An antibody against this phage baseplate assembly protein has to cover a chemically mixed surface. Nonpolar side chains on a helix and its adjoining loop lie beside strands bearing charged and polar groups. Burying the nonpolar groups is generally favorable, but burying the others strips them of water, a cost that the binder must repay with well-placed partners.

Target sequence: MIGMDRRTGRAVSDTEQLISRLGQVMTTPKGARNRLRDFGSDVLKYYSANITPTTALLMKSAASDALTEPVNGLLDFECSKINIHPREAGCVMEFVGVFNGKTETVSVPLNV

Starting antibody Fv: VH: QITLKESGPTLVKPTQTLTLTCTFSGFSDDPASLKASWIRQPPGKALEWLASILYGDLKQYNPSLKSRLTVTKDTSKNQVVLTMTNMDPVDTATYYCARMYSNTLDYWGQGTLVTVSS VL: DIQMTQSPSSLSTSVGDRVTITCRASQDIDDELAWYQQKPGKAPKLLIYDADKLHSGVASRFSGSGSGTDFTFTISSLQPEDVATYFCQQDLLFPYTFGQGTKLEIK

Backbone model:
């Protein structure tokens, strides 16, 4: 993980900012309460307590679509792989890609 | 570059608890980020996934064996430990640990044969 | 659970021949499939991941193709060192499951 010597104060790393943006997009249903009705994703549409192979594939597809939607502000992350890891309560979405010229693995918990 | 080595008993009596340790070295990332799986292979039979330990100490178990399995990680020792209770002769197998990158098992240990007999 | 079915169970062919092994998943797994080589007494070695991507350091005569439920593993020109058992494995969702294997021998 990146250290903190880049600034005089306390700051969230560029990767932590990416995690926050991904989390916002993946947990905001499209058309919900946004002035931009295309903001968000359909990920939660397919999410359930019991993740099946079918719902995992649908969630991956929804996340992939959201990553490429310009209104979501995620085009600076060139994602190559999305993994779904079920938990007893929710799941973890794992995104592998290139951010700021480096390969990054970023995890976004879905606790709904 | 990463290497994994399984250690533990090679002979176990029925009903005993098996504890296997996977020690990894050559891992250049933060040890807390290591993901690993345990897989076994009975002689002459197919591979069977047992358990995985993922980011944030998230654990996954084969549902058919879940009540008998525990996987833990000790980052200070670069170790992943599998515990399997109530061993039976049908559990005789070579037990492997493997590193996970993303969802892929890209590097495997040599394996250790565990025989369960009276 | 996703069942993985491999065929054939064994294959005997000649050096230089093209080898084809198939793997079928009981459910759509997109491209979440790996192929492994296992020589007697040794651990499996990853050859192919994500159905068609060659793992680092693996010879280019090995390849994979397919998506959904039907997958193919190919050795373009069999070499003597390729005698082994080959397994497919789905890694879409736990529990990860493996094919029963294909034993490859040279005539």
């Amino acid at each position: 993980m990146i250290g903190m010597d880049r600034r005089t104060g306390r700051a969230v790393s560029d990767t932590e900012q990416l995690i926050s943006r991904l989390g916002q997009v993946m947990t905001t249903p499209k058309g919900a309460r946004n002035r931009l009705r295309d903001f968000g994703s359909d990920v939660l549409k397919y999410y359930s307590a019991n993740i099946t192979p079918t719902t995992a594939l649908l969630m991956k597809s929804a996340a992939s679509d959201a990553l490429t939607e310009p209104v979501n502000g995620l085009l600076d992350f060139e994602c190559s792989k999305i993994n779904i890891h079920p938990r007893e309560a929710g799941c973890v979405m794992e995104f592998v890609g290139v951010f700021n010229g480096k390969t990054e693995t970023v995890s976004v918990p879905l606790n709904v | 570059q990463i290497t994994l080595k399984e250690s533990g008993p090679t002979l176990v009596k029925p009903t005993q608890t098996l504890t296997l340790t996977c020690t990894f070295s050559g891992f250049s990332d933060d040890p807390a980020s290591l993901k690993a799986s345990w897989i076994r292979q009975p002689p002459g039979k197919a591979l069977e996934w047992l358990a995985s330990i993922l980011y944030g100490d998230l654990k996954q178990y084969n549902p058919s064996l879940k009540s008998r399995l525990t996987v833990t990680k000790d980052t200070s020792k670069n170790q992943v430990v599998l515990t399997m209770t109530n061993m039976d002769p049908v559990d005789t197998a070579t037990y492997y640990c493997a590193r996970m990158y993303s969802n892929t098992l890209d590097y495997w240990g040599q394996g250790t044969l565990v025989t369960v007999s009276s | 659970d996703i069942q993985m079915t491999q065929s054939p169970s064994s294959l005997s062919t000649s050096v230089g021949d093209r080898v084809t092994i198939t793997c079928r998943a009981s459910q759509d797994i997109d491209d979440e499939l790996a192929w492994y080589q296992q020589k007697p007494g040794k651990a499996p070695k990853l050859l192919i991941y994500d159905a068609d991507k060659l793992h680092s350091g693996v010879a280019s005569r090995f390849s994979g193709s397919g998506s959904g439920t039907d997958f193919t593993f190919t050795i373009s020109s069999l070499q003597p060192e390729d005698v082994a058992t080959y397994f497919c494995q789905q890694d879409l969702l736990f529990p990860y499951t493996f094919g029963q294997g294909t034993k490859l021998e040279i005539k």

Binder residues are marked HC (heavy chain) or LC (light chain), and residues without a prefix belong to the target. Numbering runs sequentially along each chain. All structures and binding outcomes described here are computational predictions, not measurements. Each variant is made from, and compared with, the best design so far, called the baseline.

## Variant 1: HC S102A/LC L93M

The paired edits HC S102A/LC L93M give a poorer predicted binder than the starting design. One removes a hydroxyl from CDR-H3, and the other replaces a branched CDR-L3 side chain with a longer, more flexible one. Neither design can be placed reliably on the target, so contacts cannot explain the loss or divide it between the edits.

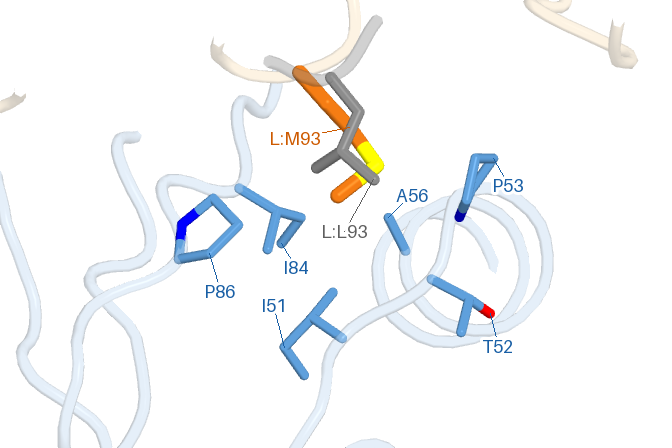
LC L93M is shown with target I51, T52, P53, A56 and P86, with the old side chain in gray, the new one in orange and target residues in blue. Throughout, dashed lines are the polar contacts of just the one model drawn; the text counts only contacts that most of the models share.

## Variant 2: HC K35Q

With HC K35Q, the Fv is a poorer predicted binder. A neutral amide replaces a positive charge in CDR-H1, but the binding orientation is uncertain before and after, and no lost partner can be identified.

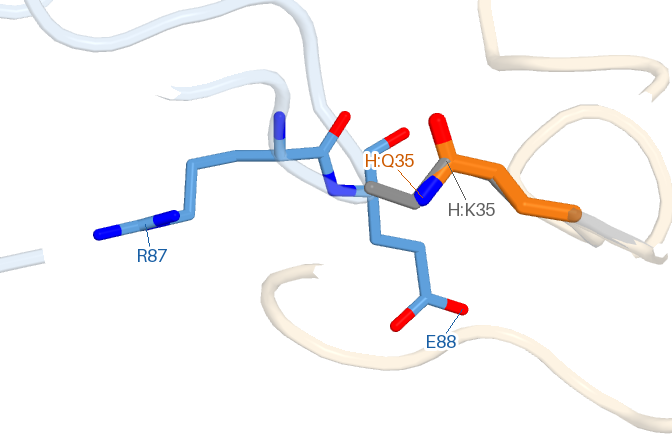
HC K35Q appears with target R87 and E88, with the old binder superimposed on the new pose.

## Variant 3: HC N103H

HC N103H yields a poorer predicted binder. Histidine keeps some hydrogen-bonding capacity at this CDR-H3 position while adding the bulk of a ring. Without a dependable model of either complex, the cause remains open.

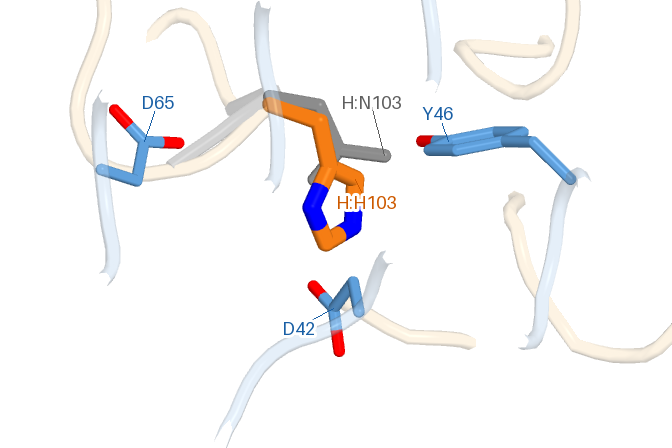
HC N103H is drawn with target D42, Y46 and D65, with the old binder overlaid on the new pose.

## Variant 4: HC S102A

On its own, HC S102A makes a poorer predicted binder. Removing the hydroxyl is therefore unfavorable even without LC L93M, whose separate effect is unknown. There are still no trustworthy contacts to interpret, and the starting design remains the baseline.

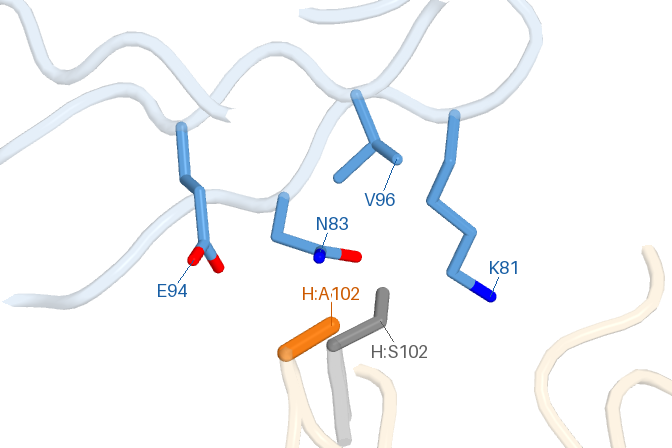
HC S102A is shown with target K81, N83, E94 and V96.

## Variant 5: HC Y55E/LC D30G

The variant HC Y55E/LC D30G is a far better predicted binder and becomes the baseline. The modelled complex now has a well-defined orientation. In it, LC G30 of CDR-L1 grazes target L57, and HC E55 of CDR-H2 lies near target E94.

These contacts do not readily explain the gain, since neighboring glutamates should repel. Glycine may help by removing a charge beside the nonpolar L57 or by letting the loop bend differently, but this comparison cannot credit either edit alone.

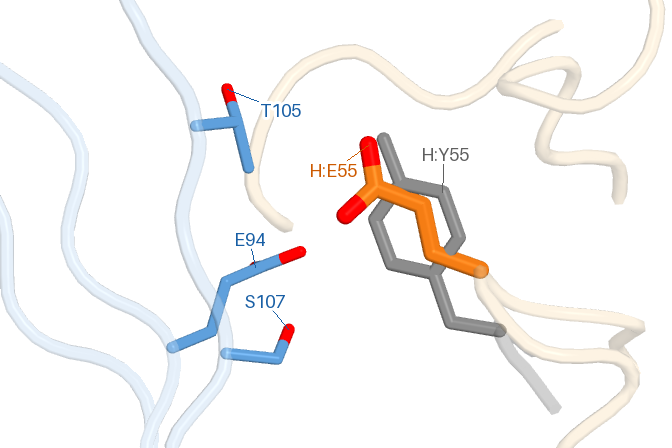
HC Y55E is shown with target E94, T105 and S107.

## Variant 6: HC K35Q

Applied to the new baseline, HC K35Q again gives a poorer predicted binder. HC K35 forms a salt bridge with target E94, where glutamine offers only a hydrogen bond. The close approach of HC E55 to E94 also disappears, yet any relief is insufficient. The likely lesson is that this carboxylate is better served by a positive charge than by a neutral donor.

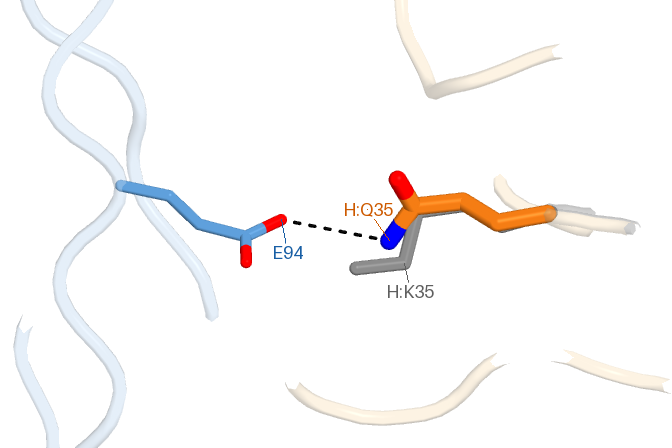
HC K35Q is drawn with target E94.

## Variant 7: HC Y101I

A poorer predicted binder results from HC Y101I in CDR-H3. The tyrosine brushes target V96 and T103, whereas isoleucine keeps no consistent contact. The shorter, β-branched side chain may fail to reach the target or may support the loop less well.

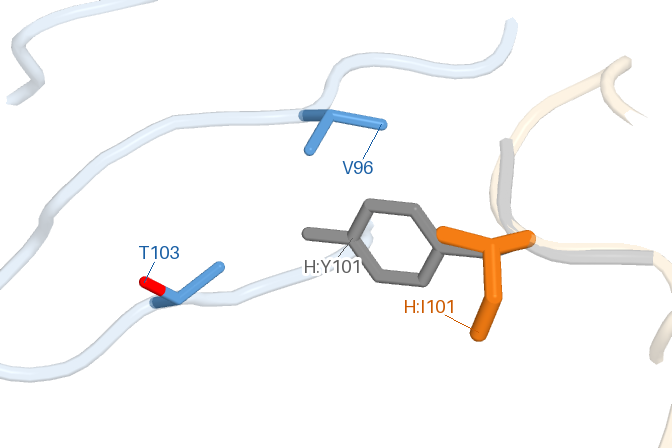
HC Y101I appears with target V96 and T103.

## Variant 8: LC D50Y

LC D50Y makes the Fv a far poorer predicted binder. In the baseline, this CDR-L2 aspartate forms a salt bridge with target K81. With tyrosine, the complex has no reliable orientation. Loss of the charge pair is a plausible cause, although the large ring could also crowd the site.

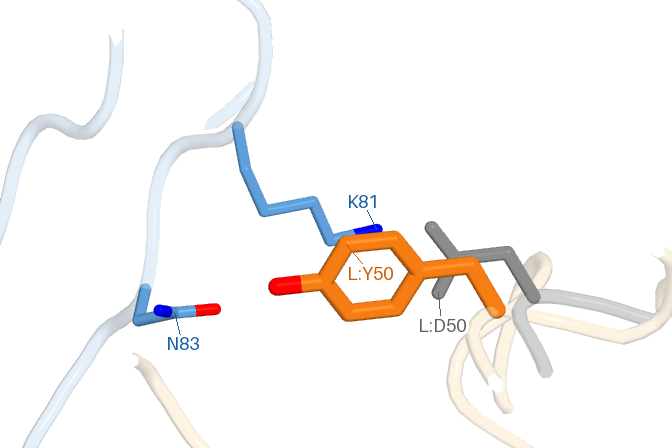
LC D50Y is shown with target K81 and N83.

## Variant 9: HC N103Y

The HC N103Y variant is a far poorer predicted binder. HC N103 hydrogen-bonds to target K81 and N83 and rests against N83, while the tyrosine variant cannot be placed with confidence. Together with the histidine result, this suggests that a compact amide fits here better than a ring.

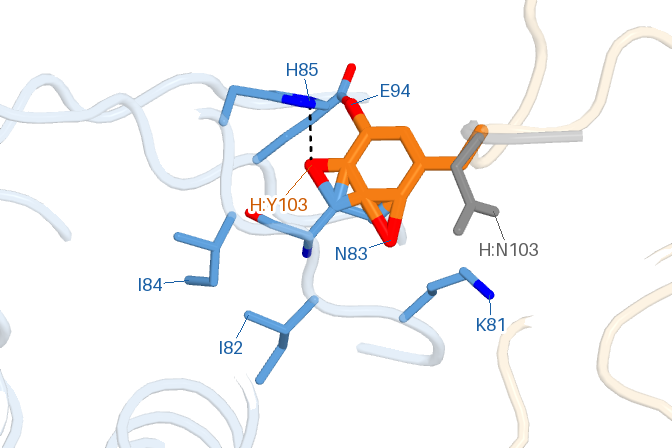
HC N103Y is drawn with target residues including K81, N83, H85 and E94.

## Variant 10: LC I29P/L93Y

Together, LC I29P/L93Y produce a far poorer predicted binder. In the baseline, LC I29 only skims target L57, but LC L93 nestles against I51, T52, P53, A56 and P86. The variant has no settled binding mode. Proline could distort CDR-L1, and tyrosine could be too large for the mostly nonpolar patch that leucine occupies. Either edit or both may be responsible.

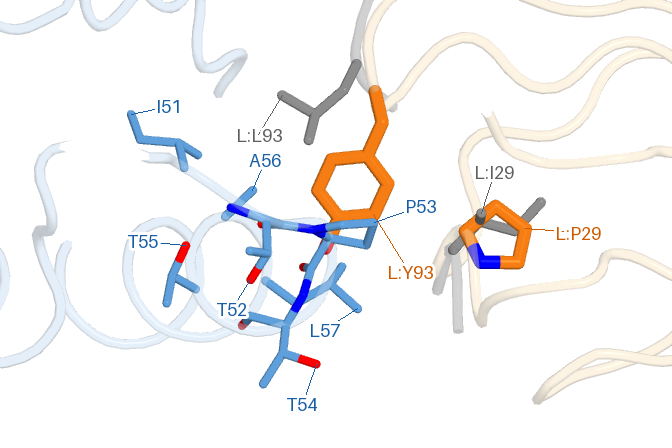
LC I29P/L93Y is shown with target I51 through L57, with the variant superimposed on the earlier design's pose.

## Variant 11: HC S102N

With HC S102N, the design is a far poorer predicted binder. Serine hydrogen-bonds to target N83, whereas asparagine loses that bond and lies against K81 and V96. Hydrogen bonds depend on distance and direction, so the larger side chain probably puts its polar atoms out of position.

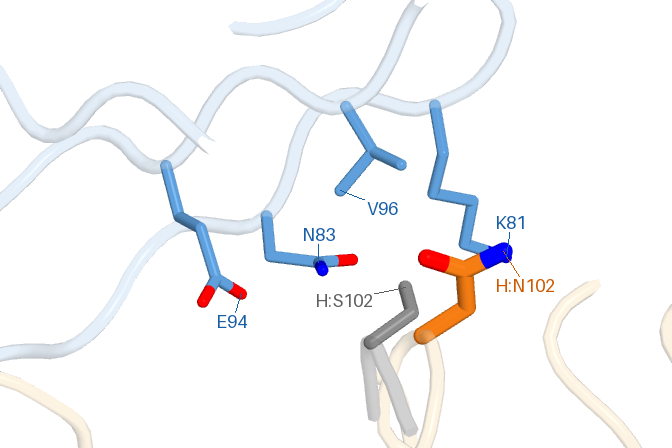
HC S102N appears with target K81, N83, E94 and V96.

## Variant 12: HC S102G

HC S102G also gives a far poorer predicted binder. Glycine has no hydroxyl to offer target N83, and the orientation of the complex becomes uncertain. Extra loop flexibility may contribute, but the simplest reading of alanine, asparagine and glycine together is that this position favors a small hydroxyl-bearing side chain.

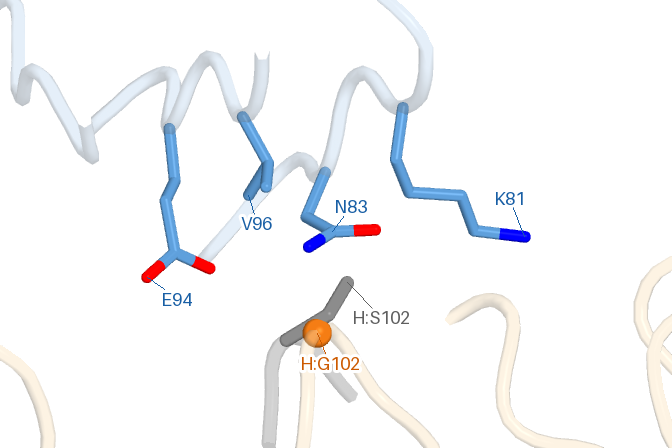
HC S102G is drawn with target K81, N83, E94 and V96.

## Variant 13: LC G30R

The edit LC G30R leaves a far poorer predicted binder. Glycine makes only glancing contact with target L57, and the arginine variant has no dependable placement. Designs with either aspartate or arginine here lack a clear pose, which hints that small size or backbone freedom matters more than the sign of the charge.

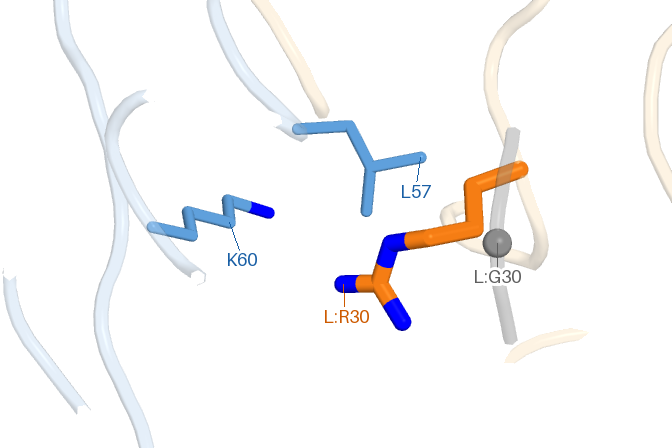
LC G30R is shown with target L57 and K60.

## Variant 14: LC F94Y

LC F94Y gives a better predicted binder and is carried into the baseline. Phenylalanine at this CDR-L3 position lightly touches target H85, whereas tyrosine packs against P86. Elsewhere, HC Q60 shifts its hydrogen bond from the P86 backbone to H85, HC N103 loses its hydrogen bond to N83, and LC L93 no longer rests on A56. Better seating of the ring against proline may outweigh those losses, although the rearrangement makes a single cause hard to assign.

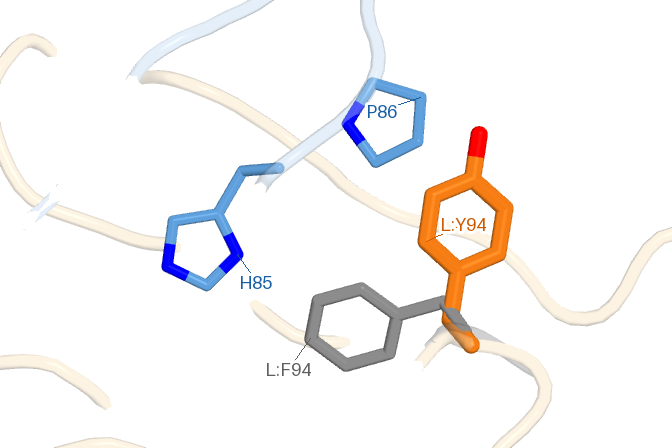
LC F94Y appears with target H85 and P86.

## Variant 15: HC N103Q

Against this baseline, HC N103Q is a poorer predicted binder. Asparagine packs against target N83, and glutamine, longer by one methylene, reaches H85 as well. The added contact does not explain the decline. Since histidine, tyrosine and glutamine are all larger than asparagine, limited room is a reasonable inference.

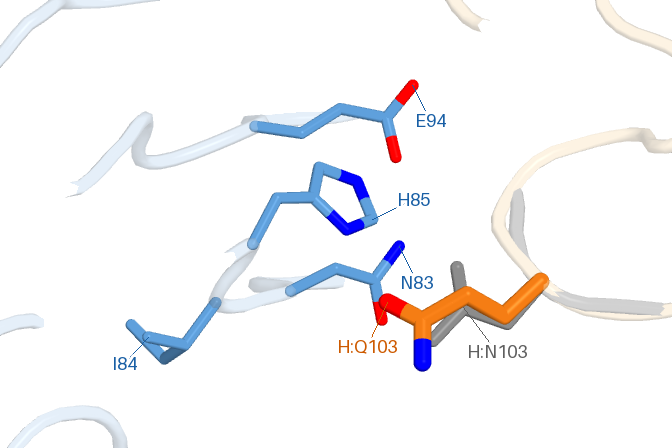
HC N103Q is drawn with target N83, I84, H85 and E94.

## Variant 16: HC E55Y

HC E55Y, which restores the starting residue, makes a poorer predicted binder. In the baseline, the glutamate hydrogen-bonds to target S107 despite lying near E94, while tyrosine merely grazes S107. The bond appears to be worth more than the repulsion costs. This comparison isolates a benefit of HC E55 in the present background, without showing that it accounts for the whole gain in variant 5.

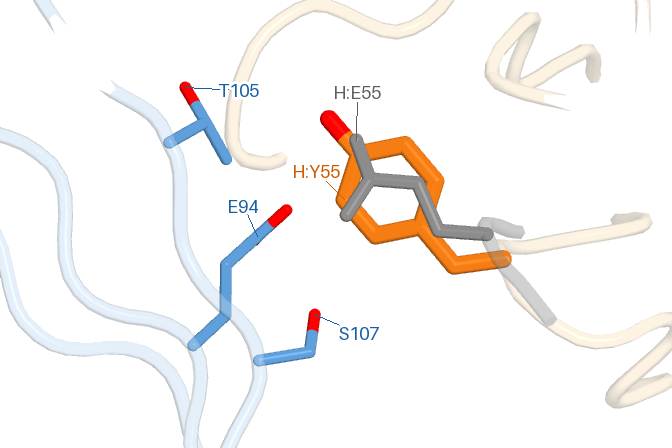
HC E55Y is shown with target E94, T105 and S107.

## Variant 17: LC Y96F

With LC Y96F, the Fv is a better predicted binder, and the edit is kept. The CDR-L3 tyrosine has only marginal contact with target H85, and phenylalanine has no persistent target contact, so the benefit is probably indirect. LC Y94 now hydrogen-bonds to H85 and packs against it, HC Q60 returns from H85 to the P86 backbone, and HC E55 no longer sits close to E94. Removing the hydroxyl may let the neighboring side chains settle more favorably around the histidine.

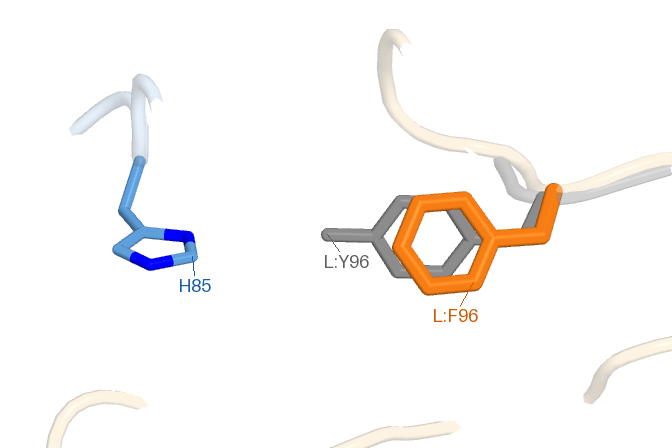
LC Y96F is drawn with target H85.

## What the predictions favor

The best design overall carries HC Y55E and LC D30G/F94Y/Y96F. It is a far better predicted binder than the start, with a confidently modelled interface.

Final sequence: VH: QITLKESGPTLVKPTQTLTLTCTFSGFSDDPASLKASWIRQPPGKALEWLASILEGDLKQYNPSLKSRLTVTKDTSKNQVVLTMTNMDPVDTATYYCARMYSNTLDYWGQGTLVTVSS VL: DIQMTQSPSSLSTSVGDRVTITCRASQDIGDELAWYQQKPGKAPKLLIYDADKLHSGVASRFSGSGSGTDFTFTISSLQPEDVATYFCQQDLLYPFTFGQGTKLEIK

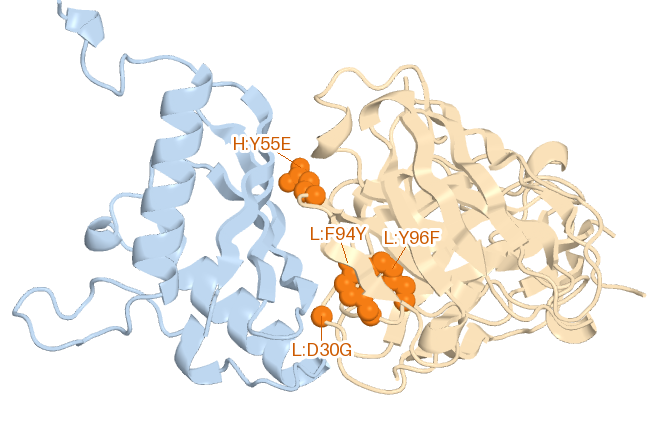
The whole final complex is shown with the target in pale blue, the binder in pale orange and the side chains that differ from the start as orange spheres.

On the target's helix and adjoining loop, the predictions favor mostly nonpolar packing. LC L92 covers P53, L57 and K60, and LC L93 covers I51, T52 and P53 while reaching P86. LC I2 and LC Q27 also meet P53, and LC D28 meets L57, although none of these positions is tested alone. Nearby, glycine is the preferred residue at LC 30.

The target's charges favor opposite partners: HC K35 for E94, LC D50 for K81, and the untested LC E32 for K60 and K81. Target N83 favors short polar side chains, with a hydroxyl from HC S102 and a compact amide from HC N103. Around H85 and P86, the preferred arrangement is tyrosine at LC 94 with phenylalanine at LC 96. HC Q60 bonds to the P86 backbone, HC L54 lies against H85, and HC L58 covers R87 and V92. Glutamate at HC 55 and tyrosine at HC 101 are preferred to the alternatives tried, though neither is among the main final contacts.

The predictions argue against neutralizing HC K35 or LC D50, replacing HC S102, enlarging HC N103, putting a bulky charged residue at LC 30, or combining proline at LC 29 with tyrosine at LC 93. They favor matched charges and closely fitted side chains over added bulk.